# Substitutions in a minibinder against a Burkholderia DUF1804 protein

The target was a DUF1804 family protein from the Burkholderia cepacia complex.

Target sequence: MSKSHATRTVVRNAVIRGQTLKDAATRAGVDYSTARRWRIEAAKQGDDWYRIRQLASVSPSEIGASQQAILKRAVDAYEATLNEIIEDRTMPPIQRAEALAALIHKLGALQVPIRPRKT

Starting minibinder: EEEEEEELEIYLEQIYDDMKELLEDGLKNAEEEVEEDGDDEELKEIIKLLKGKLKVLKKAEKARFKKDPEDFLDFVIDFIADTIDVLKYYYNQ

Predicted starting complex, target first:
């Protein structure tokens, strides 16, 4: 087994255990772009590291899974609201501004880091 | 009618302040991460996007949202859509 294959397995297992792809790559001495390519290629072959991590985290980290599910629901709801604003051609400018102001405020209140979490 | 125009301007100012804070905080966080990992091409593209949006926002403060509130609101819509896409990337990793 080649050295790069062994390194790929190390990155894979670290991601599955809950490390960010960036942290797993850094600890393994691999560029993030290389690790991202590996993750995407693996996913195309049915080895979806993020799905495996999600399934593995149901038992040991219920709080982490709940927060991600809550975040996903909030973002999906905000996207739906944005689409309603875009599609409503009768919305007066003041109502549109009010709705957009509320969306921006809600996005700021999510308190989610824009970058992957470090571990 | 005059009250509606004043209320609209208050919302536009609030939007400007909140977007500026989001962009500045996001840019600070992304730039700190690039210092730790200089080979992250996706993060470099995000920094470029955020810098561009901040430049347009600062230029729009005086000219765009007072002269053409609808054009400013279109920029806001694009900003929110891009922010949502970034968040989806984050939680789908």
């Amino acid at each position: 087994m080649s050295k790069s294959h062994a390194t790929r397995t190390v990155v894979r297992n670290a991601v599955i255990r809950g490390q960010t792809l960036k942290d797993a790559a850094t600890r393994a001495g691999v560029d993030y772009s290389t690790a991202r390519r590996w993750r995407i290629e693996a996913a195309k072959q049915g080895d979806d590291w993020y799905r495996i991590r999600q399934l593995a985290s149901v038992s040991p980290s219920e709080i982490g899974a709940s927060q991600q599910a809550i975040l996903k629901r909030a973002v999906d709801a905000y996207e739906a609201t944005l689409n309603e604003i875009i599609e409503d051609r009768t919305m007066p400018p003041i109502q549109r501004a009010e709705a957009l102001a509320a969306l921006i405020h809600k996005l700021g209140a999510l308190q989610v880091p824009i970058r992957p979490r470090k571990t | 009618e005059e009250e509606e125009e004043e209320e609209l301007e208050i919302y536009l100012e609030q939007i400007y302040d909140d977007m500026k804070e989001l962009l500045e905080d996001g840019l600070k966080n992304a730039e700190e991460e690039v210092e730790e990992d200089g080979d992250d091409e996706e993060l470099k593209e995000i920094i470029k996007l955020l810098k561009g949006k901040l430049k347009v926002l600062k230029k729009a403060e005086k000219a765009r949202f007072k002269k053409d509130p609808e054009d400013f609101l279109d920029f806001v819509i694009d900003f929110i859509a891009d922010t949502i896409d970034v968040l989806k990337y984050y939680y789908n990793q």

All structures and binding effects here were computed rather than measured, so experiments might show something different.

## Step 1: Positions 36 and 89

Changing E to K at position 36 and Y to K at position 89 left predicted binding essentially unchanged. These sites, in the binder's first and third helices, had no steady hold on the target before or after, although the pose shifted. The starting design remained the template.

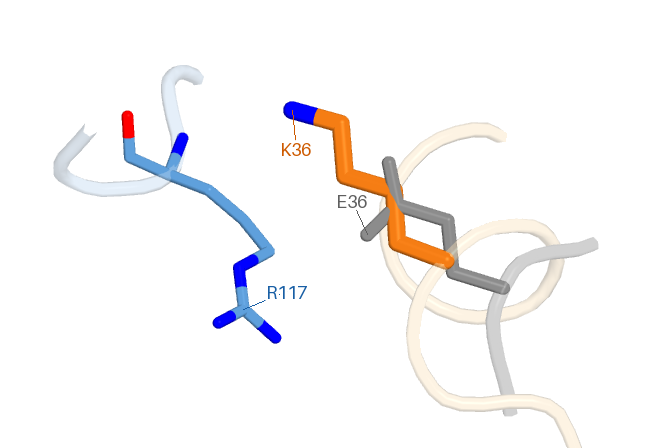
E to K at position 36 near target R117, overlaid on the new pose, with the old side chain gray, the new one orange and target residues blue. Here and below, any dashes link polar atoms that lie close in one sampled model; the description keeps to bonds found in a majority of the models.

## Step 2: Position 26

G to I at position 26, in the first helix, was predicted to be tolerated. The added side chain reached target Q111, but binder V76 and I80 lost target I104 and L107, respectively, perhaps cancelling any benefit. Glycine stayed.

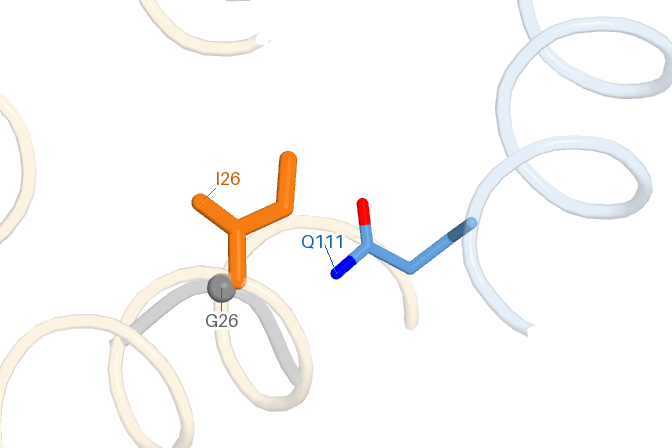
G to I at position 26 with target Q111, overlaid on the new pose.

## Step 3: Position 73

With L to V at position 73, the design ranked lower. This third-helix leucine had rested against target R96, A97 and L100, whereas valine only grazed R96 and L100, and the pose moved. The patch probably needed leucine's longer reach, and the substitution was dropped.

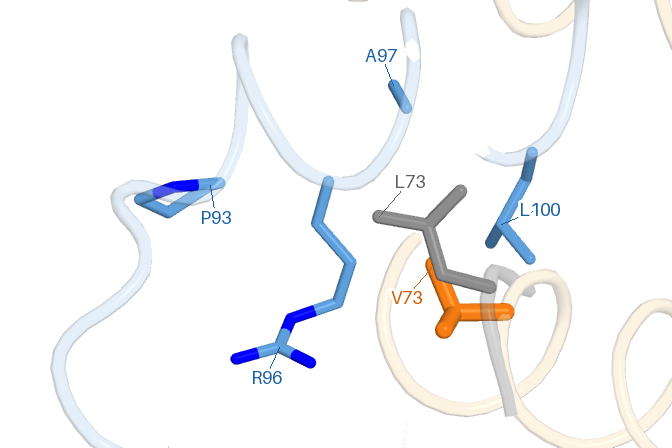
L to V at position 73 with target P93, R96, A97 and L100.

## Step 4: Positions 36 and 91

E to D at position 36 together with Y to L at position 91 improved predicted binding. Binder D36 only brushed target Y50, and the smaller L91 kept just L71 of the tyrosine's target partners L71, K72 and V75.

Those local changes hardly explained a gain, but the pose also shifted, letting binder N29 lie against target P113 and hydrogen-bond to R115. Engaging that loop may have been the advantage, though neither substitution could be credited alone. This design became the template.

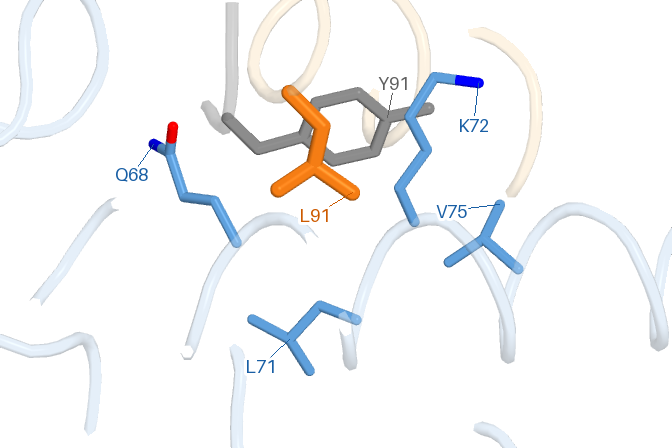
Y to L at position 91 with target Q68, L71, K72 and V75, overlaid on the new pose.

## Step 5: Positions 29 and 87

A design with N to K at position 29 and L to I at position 87 was predicted to bind more weakly. In the first helix, lysine lost asparagine's contacts with target P113 and R115. In the third, isoleucine kept target V112 but lost V75. Either loss could have mattered in the shifted pose, and the pair was discarded.

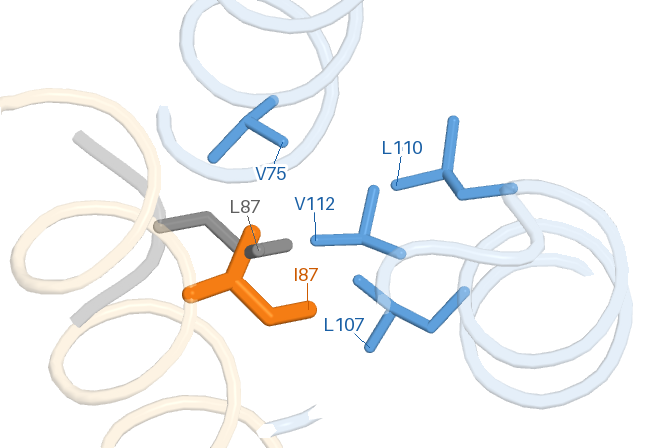
L to I at position 87 with target V75, L107, L110 and V112, overlaid on the new pose.

## Step 6: Position 29

On its own, N to K at position 29 reduced predicted binding. Lysine merely skimmed target Q111 and I114, while binder L49 and L50 came away from target P116. A neutral amide that can accept a hydrogen bond plausibly suited target R115 better than another positive charge did. Asparagine was retained.

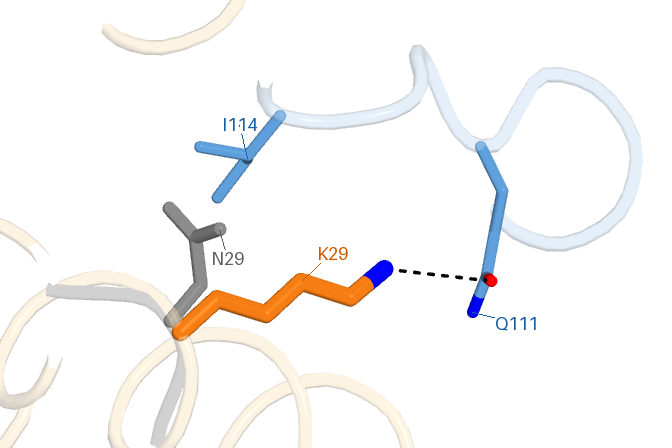
N to K at position 29 with target Q111 and I114, overlaid on the new pose.

## Step 7: Positions 22 and 77

The ranking held about level after L to I at position 22 and I to V at position 77. In the binder's first helix, I22 added target L107 and I114 to the existing G108 contact. In the third, V77 still met target L82, I86 and L100, suggesting that a smaller hydrophobic residue could cover this patch. The template stayed as it was.

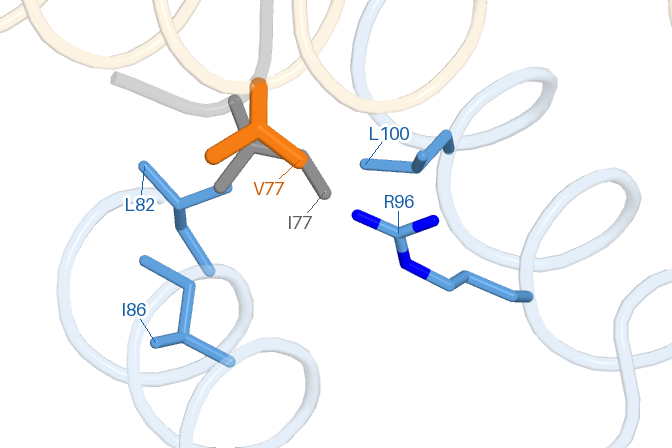
I to V at position 77 with target L82, I86, R96 and L100.

## Step 8: Positions 43 and 84

L to F at position 43 combined with I to V at position 84 ranked far lower. In the second helix, phenylalanine lost leucine's faint contact with target R115. In the third, valine kept target E79 but no longer reached Y78. Binder N29 also left the target loop, and binder E33 lost its salt bridge to target R53. The damage could not be assigned to one substitution, and neither was kept.

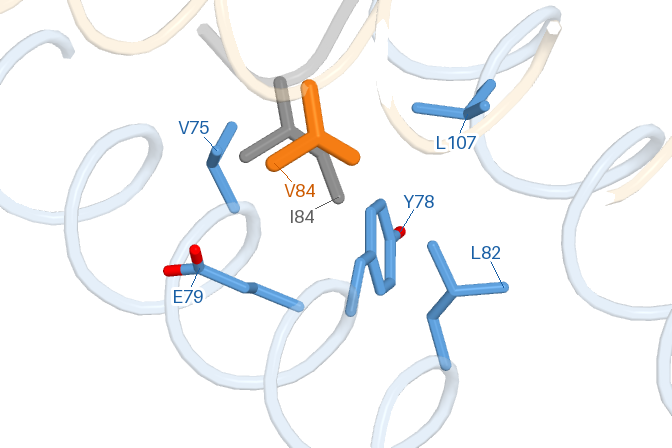
I to V at position 84 with target V75, Y78, E79, L82 and L107.

## Step 9: Position 39

D to E at position 39 was predicted to be damaging. Neither side chain in this binder loop steadily touched the target, so direct contacts offered no explanation. The effect may have been indirect, since binder N29 lost target P113 and R115, and binder E33 lost target Y50. Aspartate stayed.

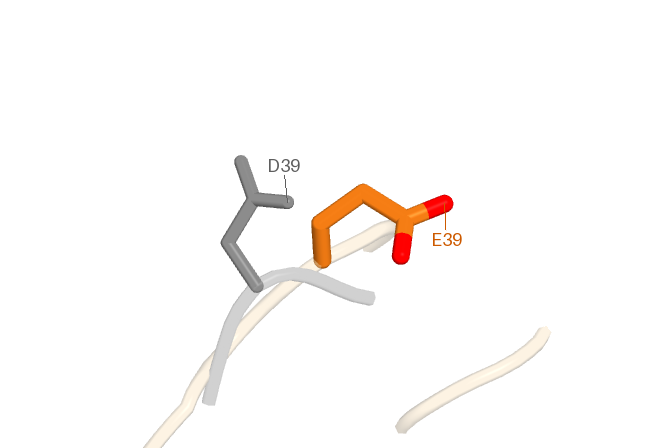
D to E at position 39, overlaid on the new pose, with no target residue close enough to draw.

## Step 10: Positions 15 and 36

Predicted binding was reduced by I to M at position 15 with D to K at position 36. The first-helix methionine added target I104 to A97, L100 and A101, while lysine lost the light touch on target Y50. As the pose shifted, binder E33 lost target Y50 and R53, and binder N29 lost target P113. These losses may have outweighed the extra packing, and both substitutions were dropped.

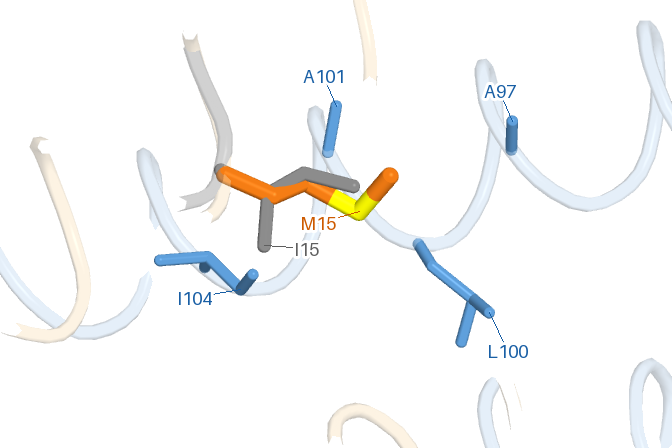
I to M at position 15 with target A97, L100, A101 and I104, overlaid on the new pose.

## Step 11: Positions 50 and 87

L to H at position 50 plus L to M at position 87 was predicted to be tolerated. The more polar histidine, in the second helix, gave up target I114 and P116. The flexible methionine kept target V75 and V112 and added L107 and I114, possibly compensating for both that loss and the release of target P113 and R115 by binder N29. The template did not change.

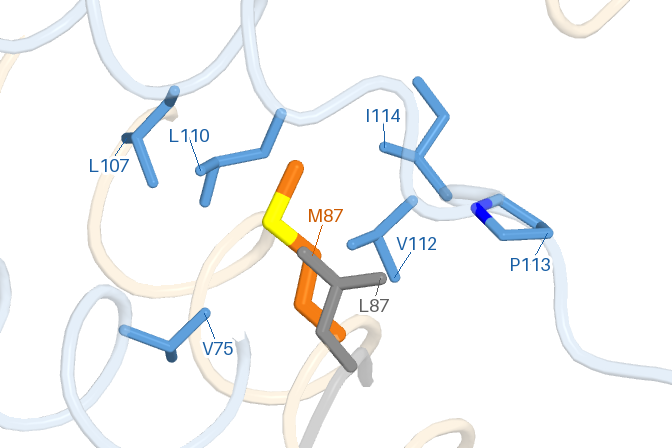
L to M at position 87 with target V75, L107, L110, V112, P113 and I114, overlaid on the new pose.

## Step 12: Position 4

With E to F at position 4, the binder was predicted to bind much more weakly. Glutamate, near the start of the first helix, had only grazed target I94, whereas the ring settled against P93. The pose shifted, separating binder I15 from target L100 and binder N29 from target P113 and R115. The new contact apparently came at the expense of the wider fit, so glutamate stayed.

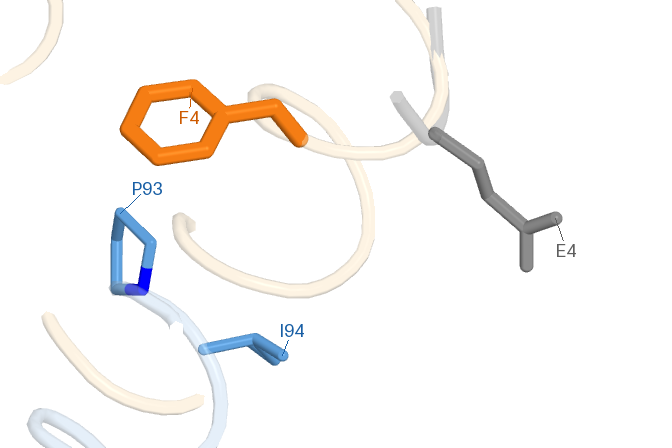
E to F at position 4 with target P93 and I94.

## Step 13: Positions 8 and 36

L to I at position 8 alongside D to E at position 36 ranked lower. The first-helix isoleucine added target A97 to P93 and I94, but binder I15 lost A97. Glutamate made no steady contact, and in the altered pose binder N29 again left the target loop. Reverting position 36 may have contributed, but its effect was not isolated. The pair was set aside.

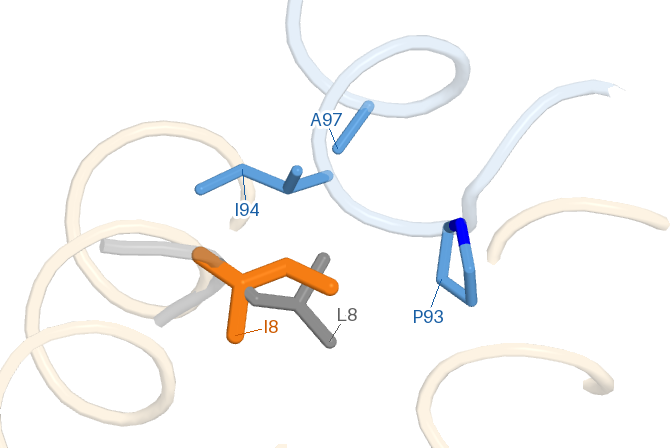
L to I at position 8 with target P93, I94 and A97.

## Step 14: Position 87

L to I at position 87, this time alone, greatly reduced predicted binding. Isoleucine again kept target V112 and lost V75. Leucine and methionine both spanned these residues, so branching next to the backbone probably gave the wrong shape. The contacts did not explain why the penalty exceeded that of step 5. Leucine was retained.

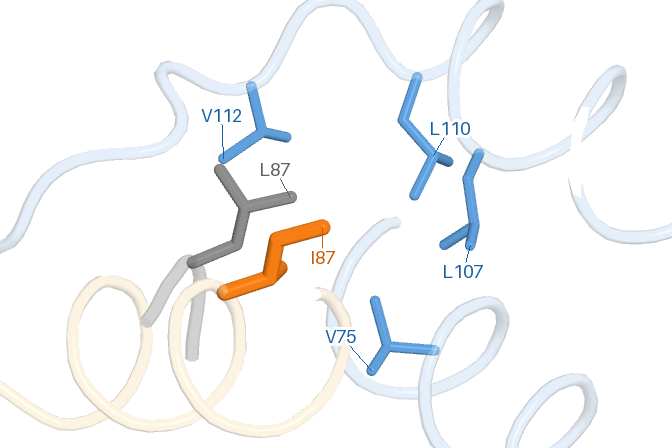
L to I at position 87 with target V75, L107, L110 and V112.

## Step 15: Position 86

V to A at position 86 was predicted to be advantageous. This third-helix valine had touched target R115, P116 and R117. Alanine touched only R117, but binder Y90, one helical turn away, gained R115 and R117. Removing bulk may have let the target loop settle against the tyrosine, and alanine also favors helices more than valine does. This design became the template.

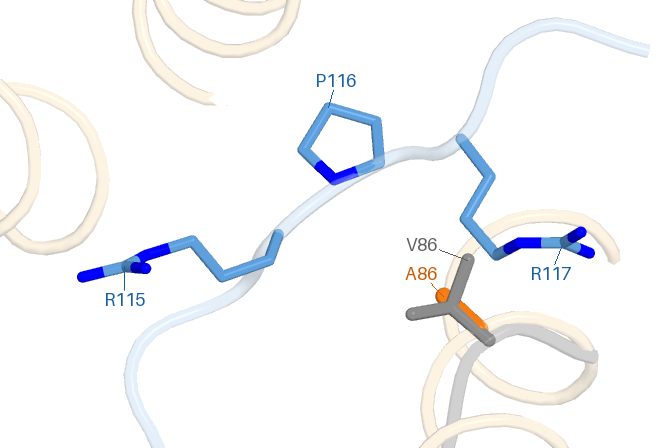
V to A at position 86 with target R115, P116 and R117, overlaid on the new pose.

## Step 16: Position 90

Predicted binding was about unchanged by Y to H at position 90. Tyrosine had lain against target R51, R115 and R117, while histidine made no steady contact. That cast doubt on the tyrosine contacts as the main reason for the gain in step 15. The template kept tyrosine.

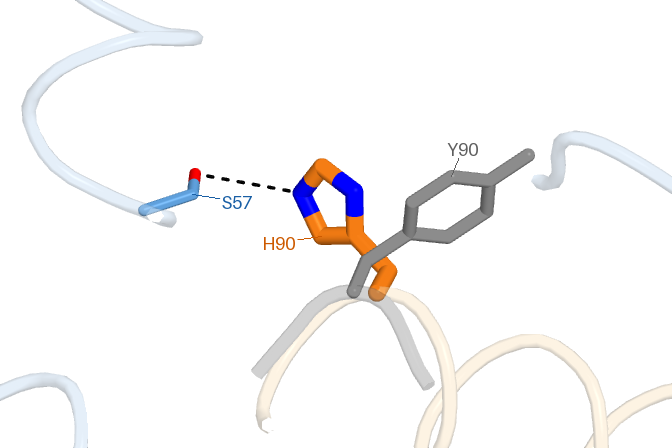
Y to H at position 90 with target S57, overlaid on the new pose.

## Step 17: Position 39

D to Q at position 39 ranked about the same. The loop aspartate had just brushed target R36, and glutamine had no lasting contact, so the charge seemed dispensable. Glutamine is similar in length to glutamate, so length alone was unlikely to explain step 9, although the template differed. The substitution was not adopted.

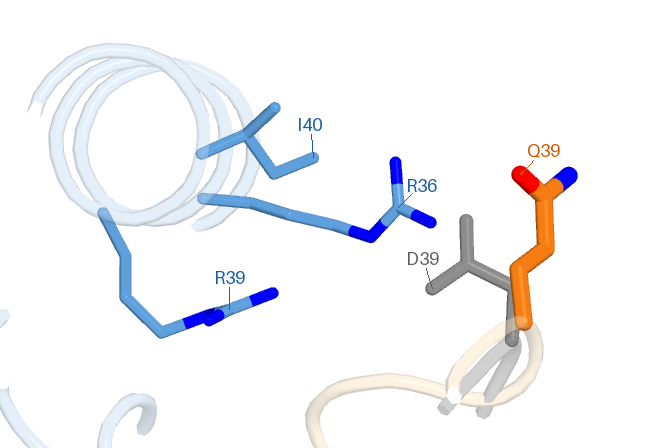
D to Q at position 39 with target R36, R39 and I40.

## Step 18: Positions 22 and 88

L to F at position 22 with K to I at position 88 was predicted to be highly damaging. Phenylalanine added target I114 to G108. In the third helix, isoleucine kept target V75 but could not replace lysine's salt bridge to E79. Binder N29 also lost the target loop. The missing charge pair, the bulky ring or both could have been responsible, and neither substitution was kept.

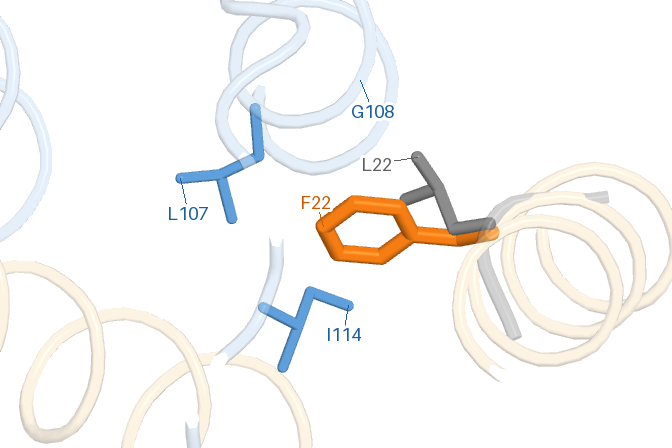
L to F at position 22 with target L107, G108 and I114, overlaid on the new pose.

## Step 19: Position 7

E to Q at position 7 left predicted binding about level. Both side chains lay against target I94 from the first helix, suggesting that this nonpolar neighbor did not depend on the charge. The template was retained.

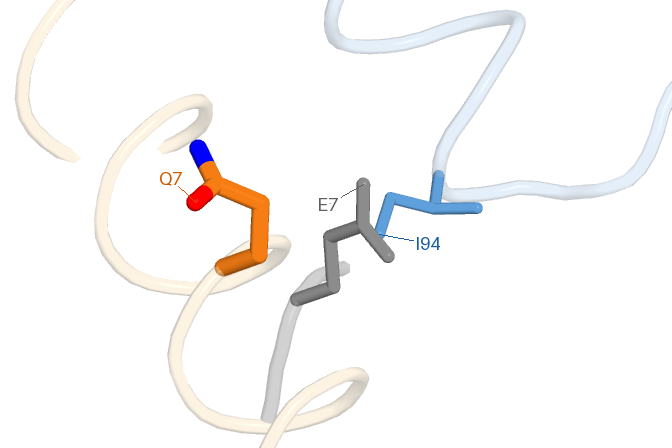
E to Q at position 7 with target I94.

## What the predictions favor against this target

The best design came from step 15 and carried E to D at position 36, V to A at position 86 and Y to L at position 91. It ranked far higher than the start, with a confidently predicted interface.

Final minibinder: EEEEEEELEIYLEQIYDDMKELLEDGLKNAEEEVEDDGDDEELKEIIKLLKGKLKVLKKAEKARFKKDPEDFLDFVIDFIADTIDALKYYLNQ

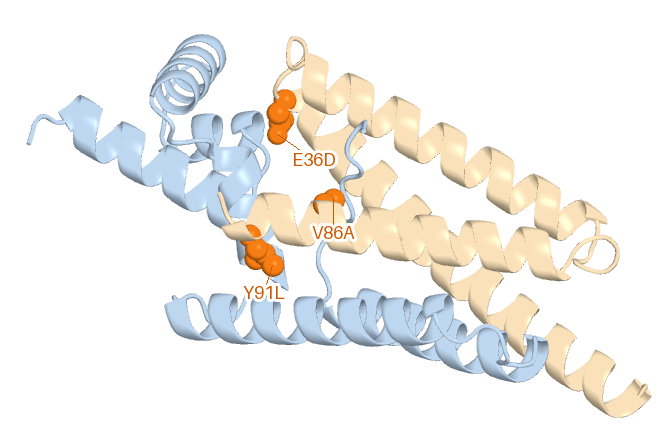
The final complex, with the target pale blue, the binder pale orange and side chains that differ from the start as orange spheres.

The predictions favored a largely hydrophobic face, with binder L8, Y11, I15, M19 and L22 along the target stretch from P93 to G108, and binder L73, V76, I77 and I80 over target L82, I86 and L100 to L107. Position 73 preferred leucine to valine. Position 87 needed to span target V75 and V112, as leucine and methionine did.

Around that face, they favored engaging the target loop from P113 to R117, with asparagine at binder position 29 and a small alanine at 86. The N29 contacts weakened or vanished in every lower-ranking design after step 4, though step 11 lost them without penalty. The final model also paired binder E33, D37 and K88 with target R115, R39 and E79, respectively, but none of those salt bridges was tested alone. Likewise, binder D36 and L91 were supported only as a pair.

The single substitutions to avoid, according to the predictions, were phenylalanine at binder position 4, lysine at 29, glutamate at 39, valine at 73 and isoleucine at 87. Extra local contact was not worth having when it disturbed the fit elsewhere.